The target is a HIT family protein from Campylobacterota, possibly a single domain of it.

Target sequence: MVMKIYQDEEFFMEIEPHEVPWVKIFTTKEYKELSDMPKEQRQRLWELYDIVEEEMRVYFQPDKINMASFGNMLPRVHIHVMARFKNDSYFPNPLWGEKTQESSLDLPSFELFYEHLTKQLNEVFAIRSQDTHV

Starting minibinder: MKISVSPVTDEALEKVREALLEHFDGDESVVDRLMDEVDEMVEEVEKAVEDGEPPSKMARVVDPNGKRASAAVFFHKGEIHLNVLLR

Backbone model:
């Protein structure tokens, strides 16, 4: 079951169920490549990314944030944002690689994190959407 | 830089305050604003634990030079935790 945590006119975000915190950011309009996006929308994409990255870093304190853009299976722009830990099942491999170890993660509630993230995103971007009605 | 504290004690909060002062170049106004938020968040989480539904709380500050810090307070494994990110 796909869980959508944020939606506006240009973007939506879904949780990828996993042992690590993992968010996907999609464009609402389908673009094949990142540079097919209007310049202003690409800038907003990085603003969304910055919020997700900071919130993951303060709450989960990962060893690293990974960001990836693929599209071989779903050929539309979407960005993966993943909090990585030295004791997750894949470190230092990417999450699409082979497991290296048994996970020994002990992470605080994902549900409470995503509730907070949704509220934060709506506060930031709902205000901006209203400001563009002139 | 990241700071992680559990349990949240007065001594631990003093150390967090010292780290914030160093990060913000001695700007007590910015540091006190975040520490006041942290104190409130700890009280809120403590009360919620007694009621059986502990939330997570987060706050942030930015100084005039664009330096910032964010804090998260949450309950995990029977203890209240404070995480701080200095940017």

The binder lays its strands across the target's helical residues E54 to Y59 and the loop at Q61 and P62. Binder I3 and V84 hydrogen-bond to Q61 through their backbones, while the binder's other contacts extend to target D106, P108, L112 and H116. All structures and binding changes here come from computation, with nothing measured in the lab. Each variant makes one swap in the baseline, the best design so far.

Problem. Binder S4, on the first strand, only grazes target Q61. What does S4L do?

Solution. Predicted affinity falls. Leucine packs against Q61 and binder S56 gains a hydrogen bond to the target's L112 backbone, but binder I3 loses its backbone bond to Q61. The branched side chain may nudge the strand out of position.

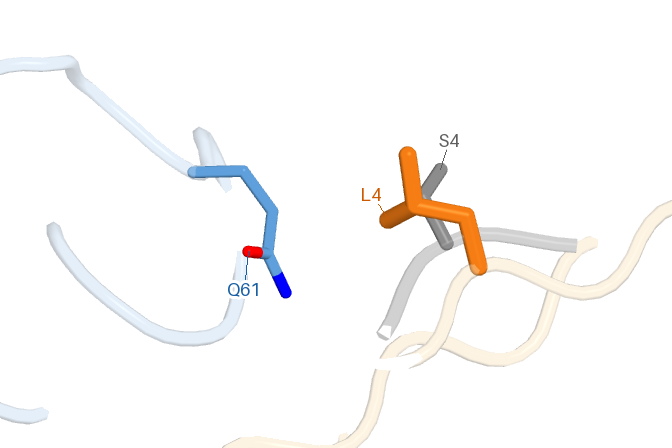
S4L beside target Q61, with the old side chain gray, the new one orange and target residues blue. Throughout, dashed lines are the polar contacts of just the one model drawn; some don't hold up in repeat predictions, and the text doesn't count them.

Problem. Binder N83, on the fourth strand, hydrogen-bonds to the backbone of target V58 and Y59 and rests against Q61. How does N83Y fare?

Solution. The variant is far less likely to bind, by the model, which finds no reliable placement for it. Tyrosine probably cannot reproduce the bonds of asparagine's compact amide.

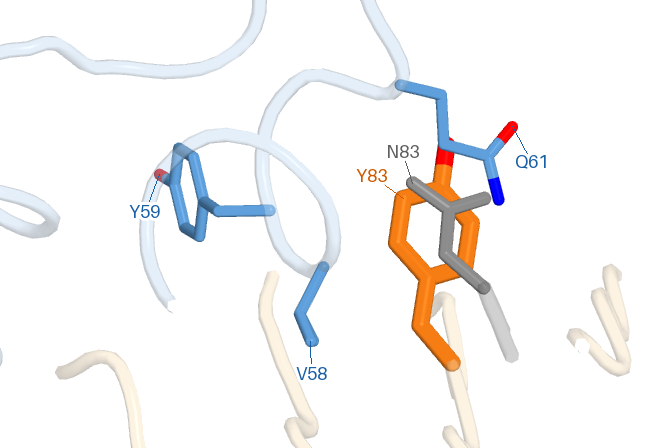
N83Y with target V58, Y59 and Q61.

Problem. Binder L85, also on the fourth strand, lies against target R57 and V58. What follows from L85W?

Solution. Predicted binding is much weaker. Tryptophan keeps both contacts and reaches target E54, and binder R87 no longer sits near the like charge of R57. These changes look benign and do not explain the loss, though the large ring may fit poorly.

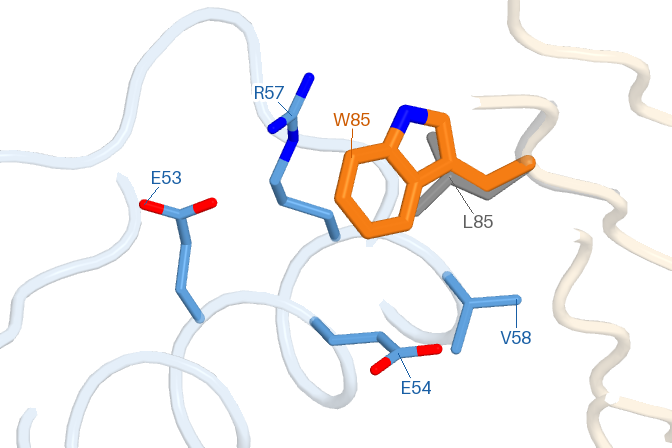
L85W with target E53, E54, R57 and V58.

Problem. Binder S70, on the third strand, touches target V58. What is the effect of S70D?

Solution. The swap is predicted to be harmful. Aspartate still touches V58, and binder R68 gains a salt bridge to target E54. A negative charge beside a hydrophobic valine and near E54 plausibly costs more than that bridge returns.

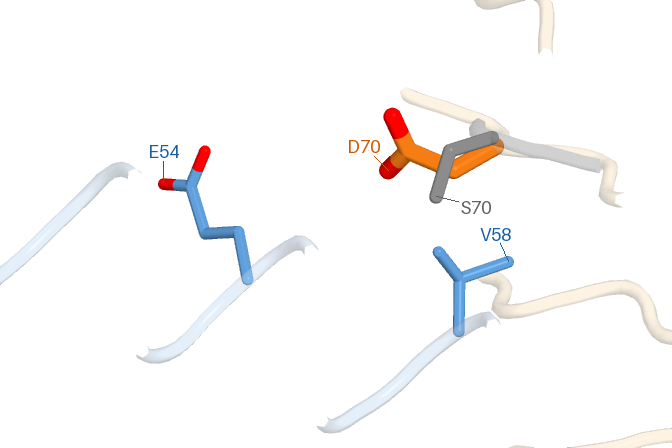
S70D with target E54 and V58.

Problem. Binder K2, on the first strand, packs against target Q61 and hydrogen-bonds to the backbone of Q61 and P62. What happens with K2S?

Solution. Predicted affinity is about unchanged, and the baseline stays. Serine scarcely reaches Q61, while binder S56 picks up a bond to the target's L112 backbone. Either lysine's bonds are worth little or the new one compensates.

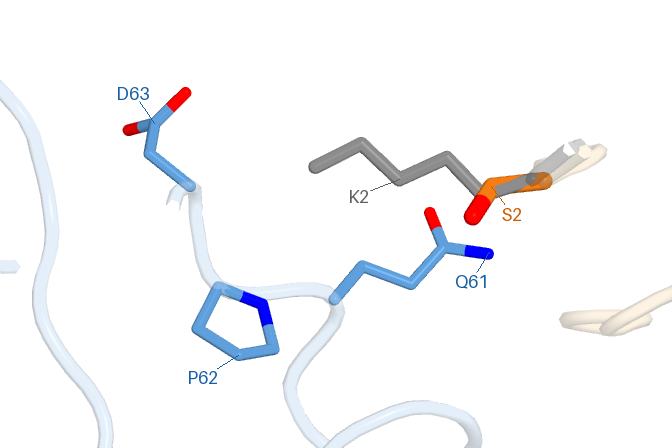
K2S with target Q61, P62 and D63.

Problem. Binder S56 sits in a loop against target Y59 and L112. What does S56E bring?

Solution. It is predicted to be harmless but no improvement, so it is not kept. Glutamate lies against Y59 and H116 but comes near the target's negative E55. Packing and repulsion may roughly cancel.

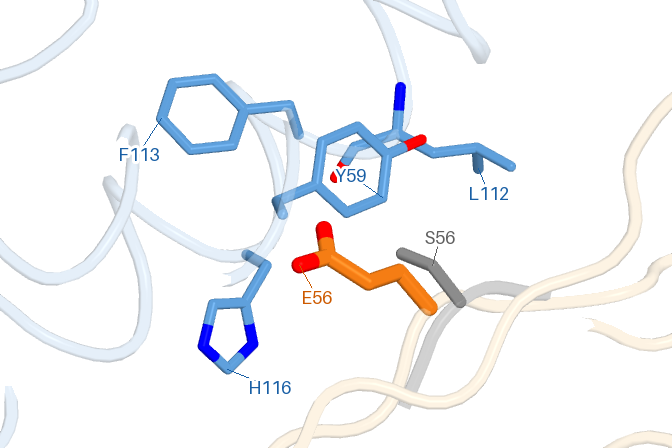
S56E with target Y59, L112, F113 and H116.

Problem. Binder R60, on the second strand, forms a salt bridge with target E55. How does R60A compare?

Solution. Predicted affinity rises, and R60A enters the baseline. Alanine only brushes target E54, but binder R68 now packs against E54 and forms a salt bridge with it. Removing one arginine may let the other settle into a more useful pairing.

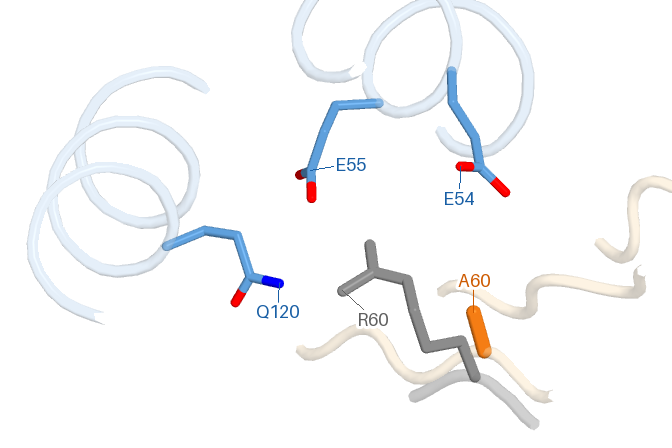
R60A with target E54, E55 and Q120.

Problem. In this baseline, binder S56 touches target Y59 and hydrogen-bonds to it. What comes of S56V?

Solution. The model makes this variant more likely to bind, and the swap joins R60A. Valine gives up the hydrogen bond but nestles against Y59, L112 and H116. This largely hydrophobic patch seems to reward nonpolar packing without the charge that glutamate brings.

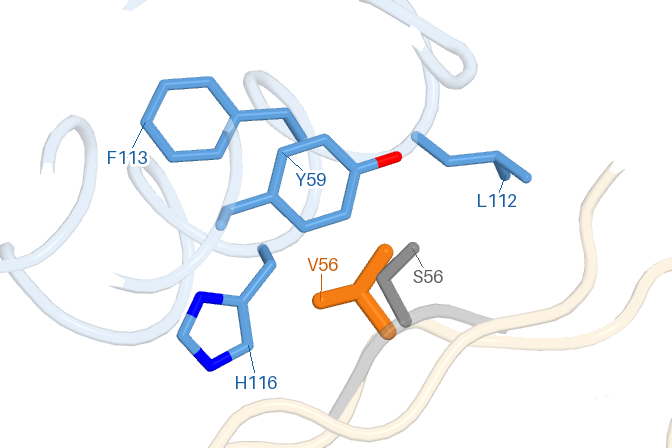
S56V with target Y59, L112, F113 and H116.

Problem. Binder H76, on the third strand, now rests on target P108. What is the result of H76V?

Solution. Predicted affinity drops sharply, and the binder's position becomes uncertain. A flat ring can stack against proline, and the shorter valine probably cannot supply that contact.

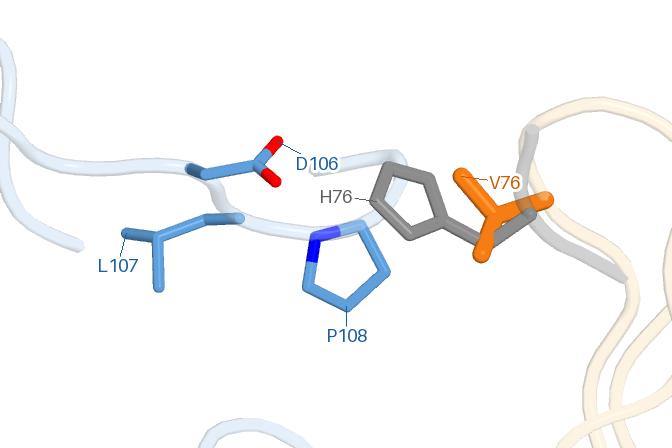
H76V overlaid on the baseline's pose, with target D106, L107 and P108.

Problem. Nearby on that strand, binder F74 packs against target Y59 and P108. What does F74E do?

Solution. The swap is predicted to be very harmful, leaving no trustworthy model of the complex. It likely strips aromatic packing from two target rings and puts a charge where water has little access.

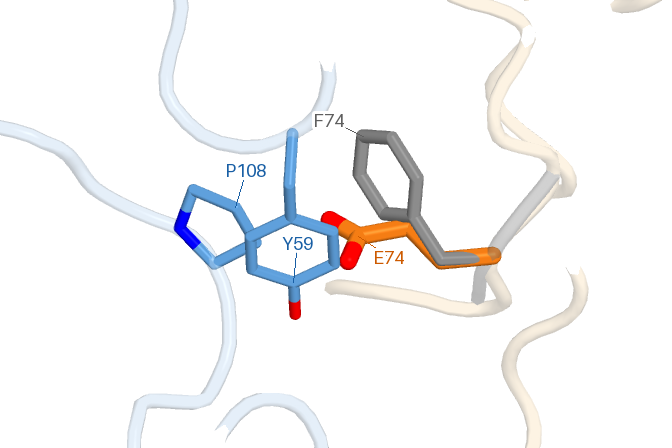
F74E overlaid on the baseline's pose, with target Y59 and P108.

Problem. Binder N83 still bonds to the backbone of target V58 and Y59, and touches V58 and Q61. How does N83D perform?

Solution. Predicted binding is far weaker, with no dependable docking. Aspartate has nearly the same shape but lacks the amide's hydrogen-bond donor. Backbone carbonyls at a helix end typically seek donors, so a carboxylate is probably a poor partner.

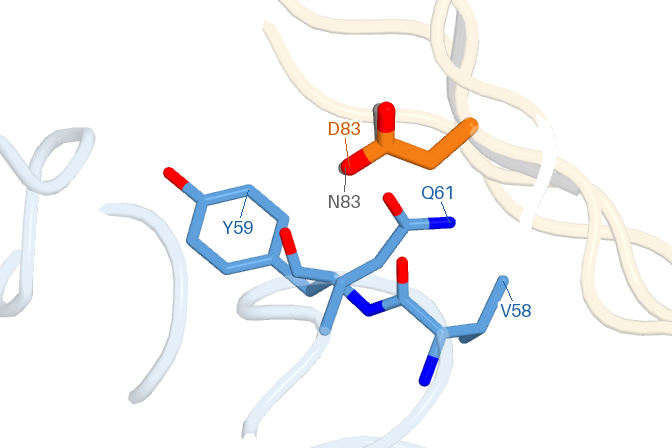
N83D overlaid on the baseline's pose, with target V58, Y59 and Q61.

Problem. With binder N83 making those same contacts, what about N83E?

Solution. By the model, binding is much less likely, and the arrangement is unresolved. Glutamate has more reach than aspartate but presumably suffers from the same charge and missing donor.

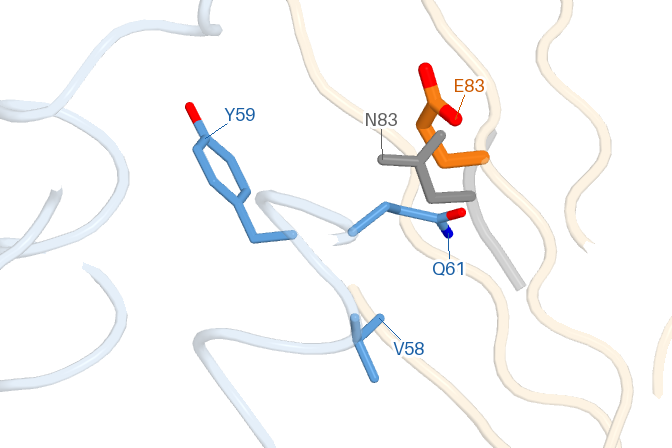
N83E with target V58, Y59 and Q61.

Problem. Binder S4 remains in marginal contact with target Q61. What follows from S4M?

Solution. Predicted affinity holds about level, so serine stays. Methionine packs against Q61 and, unlike leucine, leaves the backbone bond from binder I3 intact. Its flexible, unbranched chain may be easier to accommodate, though the added contact brings no clear gain.

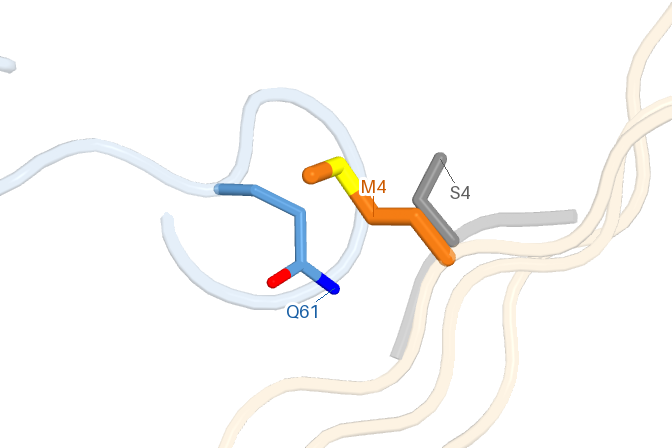
S4M with target Q61.

Problem. Binder N83 holds the backbone of target V58 and Y59, alongside Q61. What is the effect of N83L?

Solution. Predicted affinity falls steeply, and the model cannot place the binder with confidence. Leucine is uncharged and similar in size, but its side chain cannot hydrogen-bond. Together with the tyrosine and the two acids, this suggests that the site needs the amide itself.

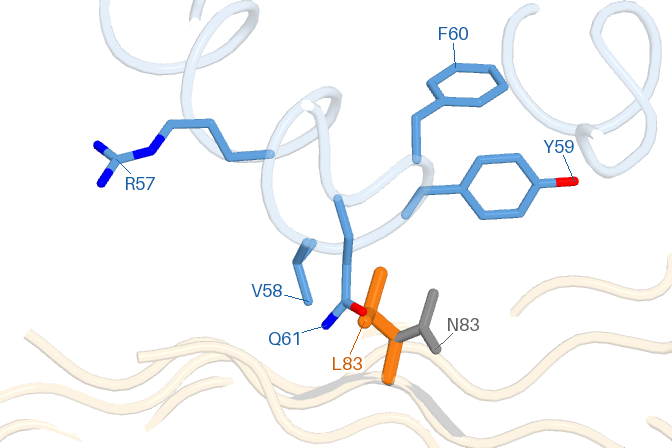
N83L overlaid on the baseline's pose, with target R57, V58, Y59, F60 and Q61.

Problem. Binder K2 still touches target Q61 and bonds to the backbone of Q61 and P62. How does K2Y fare?

Solution. The swap is predicted to be helpful and is carried forward with R60A and S56V. Tyrosine keeps a bond to the P62 backbone and spreads across R57, Q61 and P62. Since serine does about as well as lysine here, the gain probably comes from the ring's broader packing.

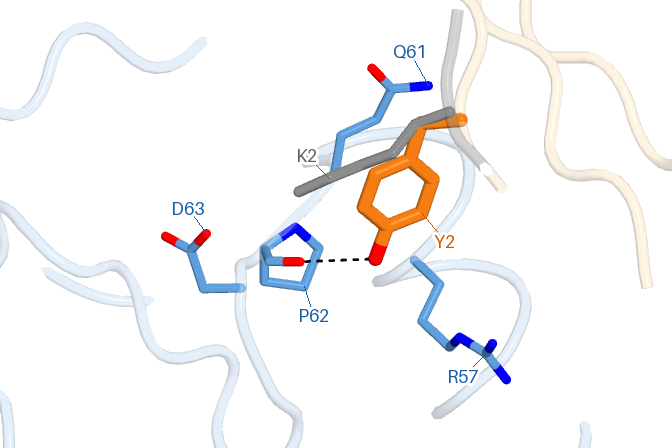
K2Y with target R57, Q61, P62 and D63.

Problem. Binder E53, in a loop, has no consistent contact with the target. What does E53V bring?

Solution. Predicted binding is essentially the same, and the baseline stands. Valine reaches target L112, but this contact may be too peripheral to matter.

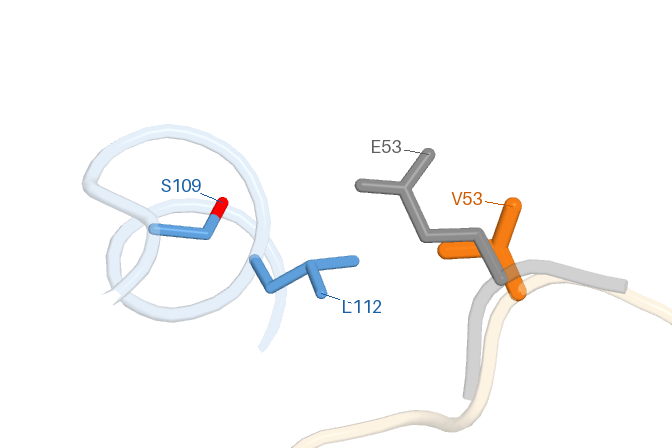
E53V with target S109 and L112.

Problem. Binder R68, on the third strand, lies against target E54 and forms a salt bridge with it. What happens with R68Y?

Solution. Predicted binding is much weaker, and no convincing binding mode emerges. Tyrosine has no positive charge to offer E54, which suggests that the pairing seen after R60A has become important.

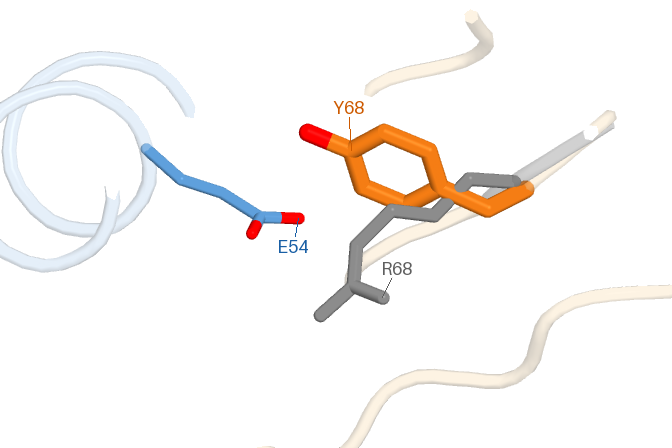
R68Y overlaid on the baseline's pose, with target E54.

The best design overall carries K2Y, S56V and R60A. Its predicted binding is far stronger than the starting design's, and its interface is modelled with confidence.

Final sequence: MYISVSPVTDEALEKVREALLEHFDGDESVVDRLMDEVDEMVEEVEKAVEDGEPPVKMAAVVDPNGKRASAAVFFHKGEIHLNVLLR

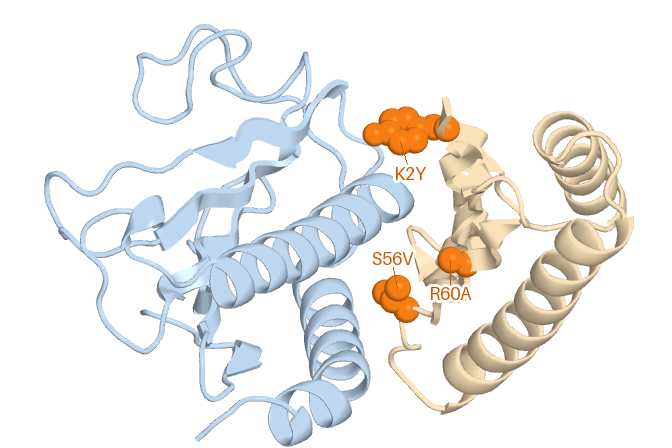
The final complex, with the target pale blue, the binder pale orange and side chains that differ from the start as orange spheres.

The predictions favor a binder that combines precise polar contacts with well-fitted packing. Asparagine at binder position 83 holds the target's V58 and Y59 backbone, while binder I3 and V84 bond to Q61 through their own backbones. Aromatic rings at binder 74 and 76 cover target P108, with F74 also meeting Y59. A small hydrophobic residue at binder 56 suits target Y59, L112 and H116, and tyrosine at binder 2 suits target R57, Q61 and P62. Target E54 favors arginine at binder 68, with alanine preferred to arginine at binder 60. Binder M58, A72, K77 and R87 also make contact, but their importance is untested.

The predictions argue against replacing the amide at binder 83, the rings at 74 and 76 or the positive charge at 68. They also disfavor acids at 70 and 74, tryptophan in place of leucine at 85, and leucine at 4. An added contact alone is no guarantee of higher predicted affinity, as S4M and E53V show.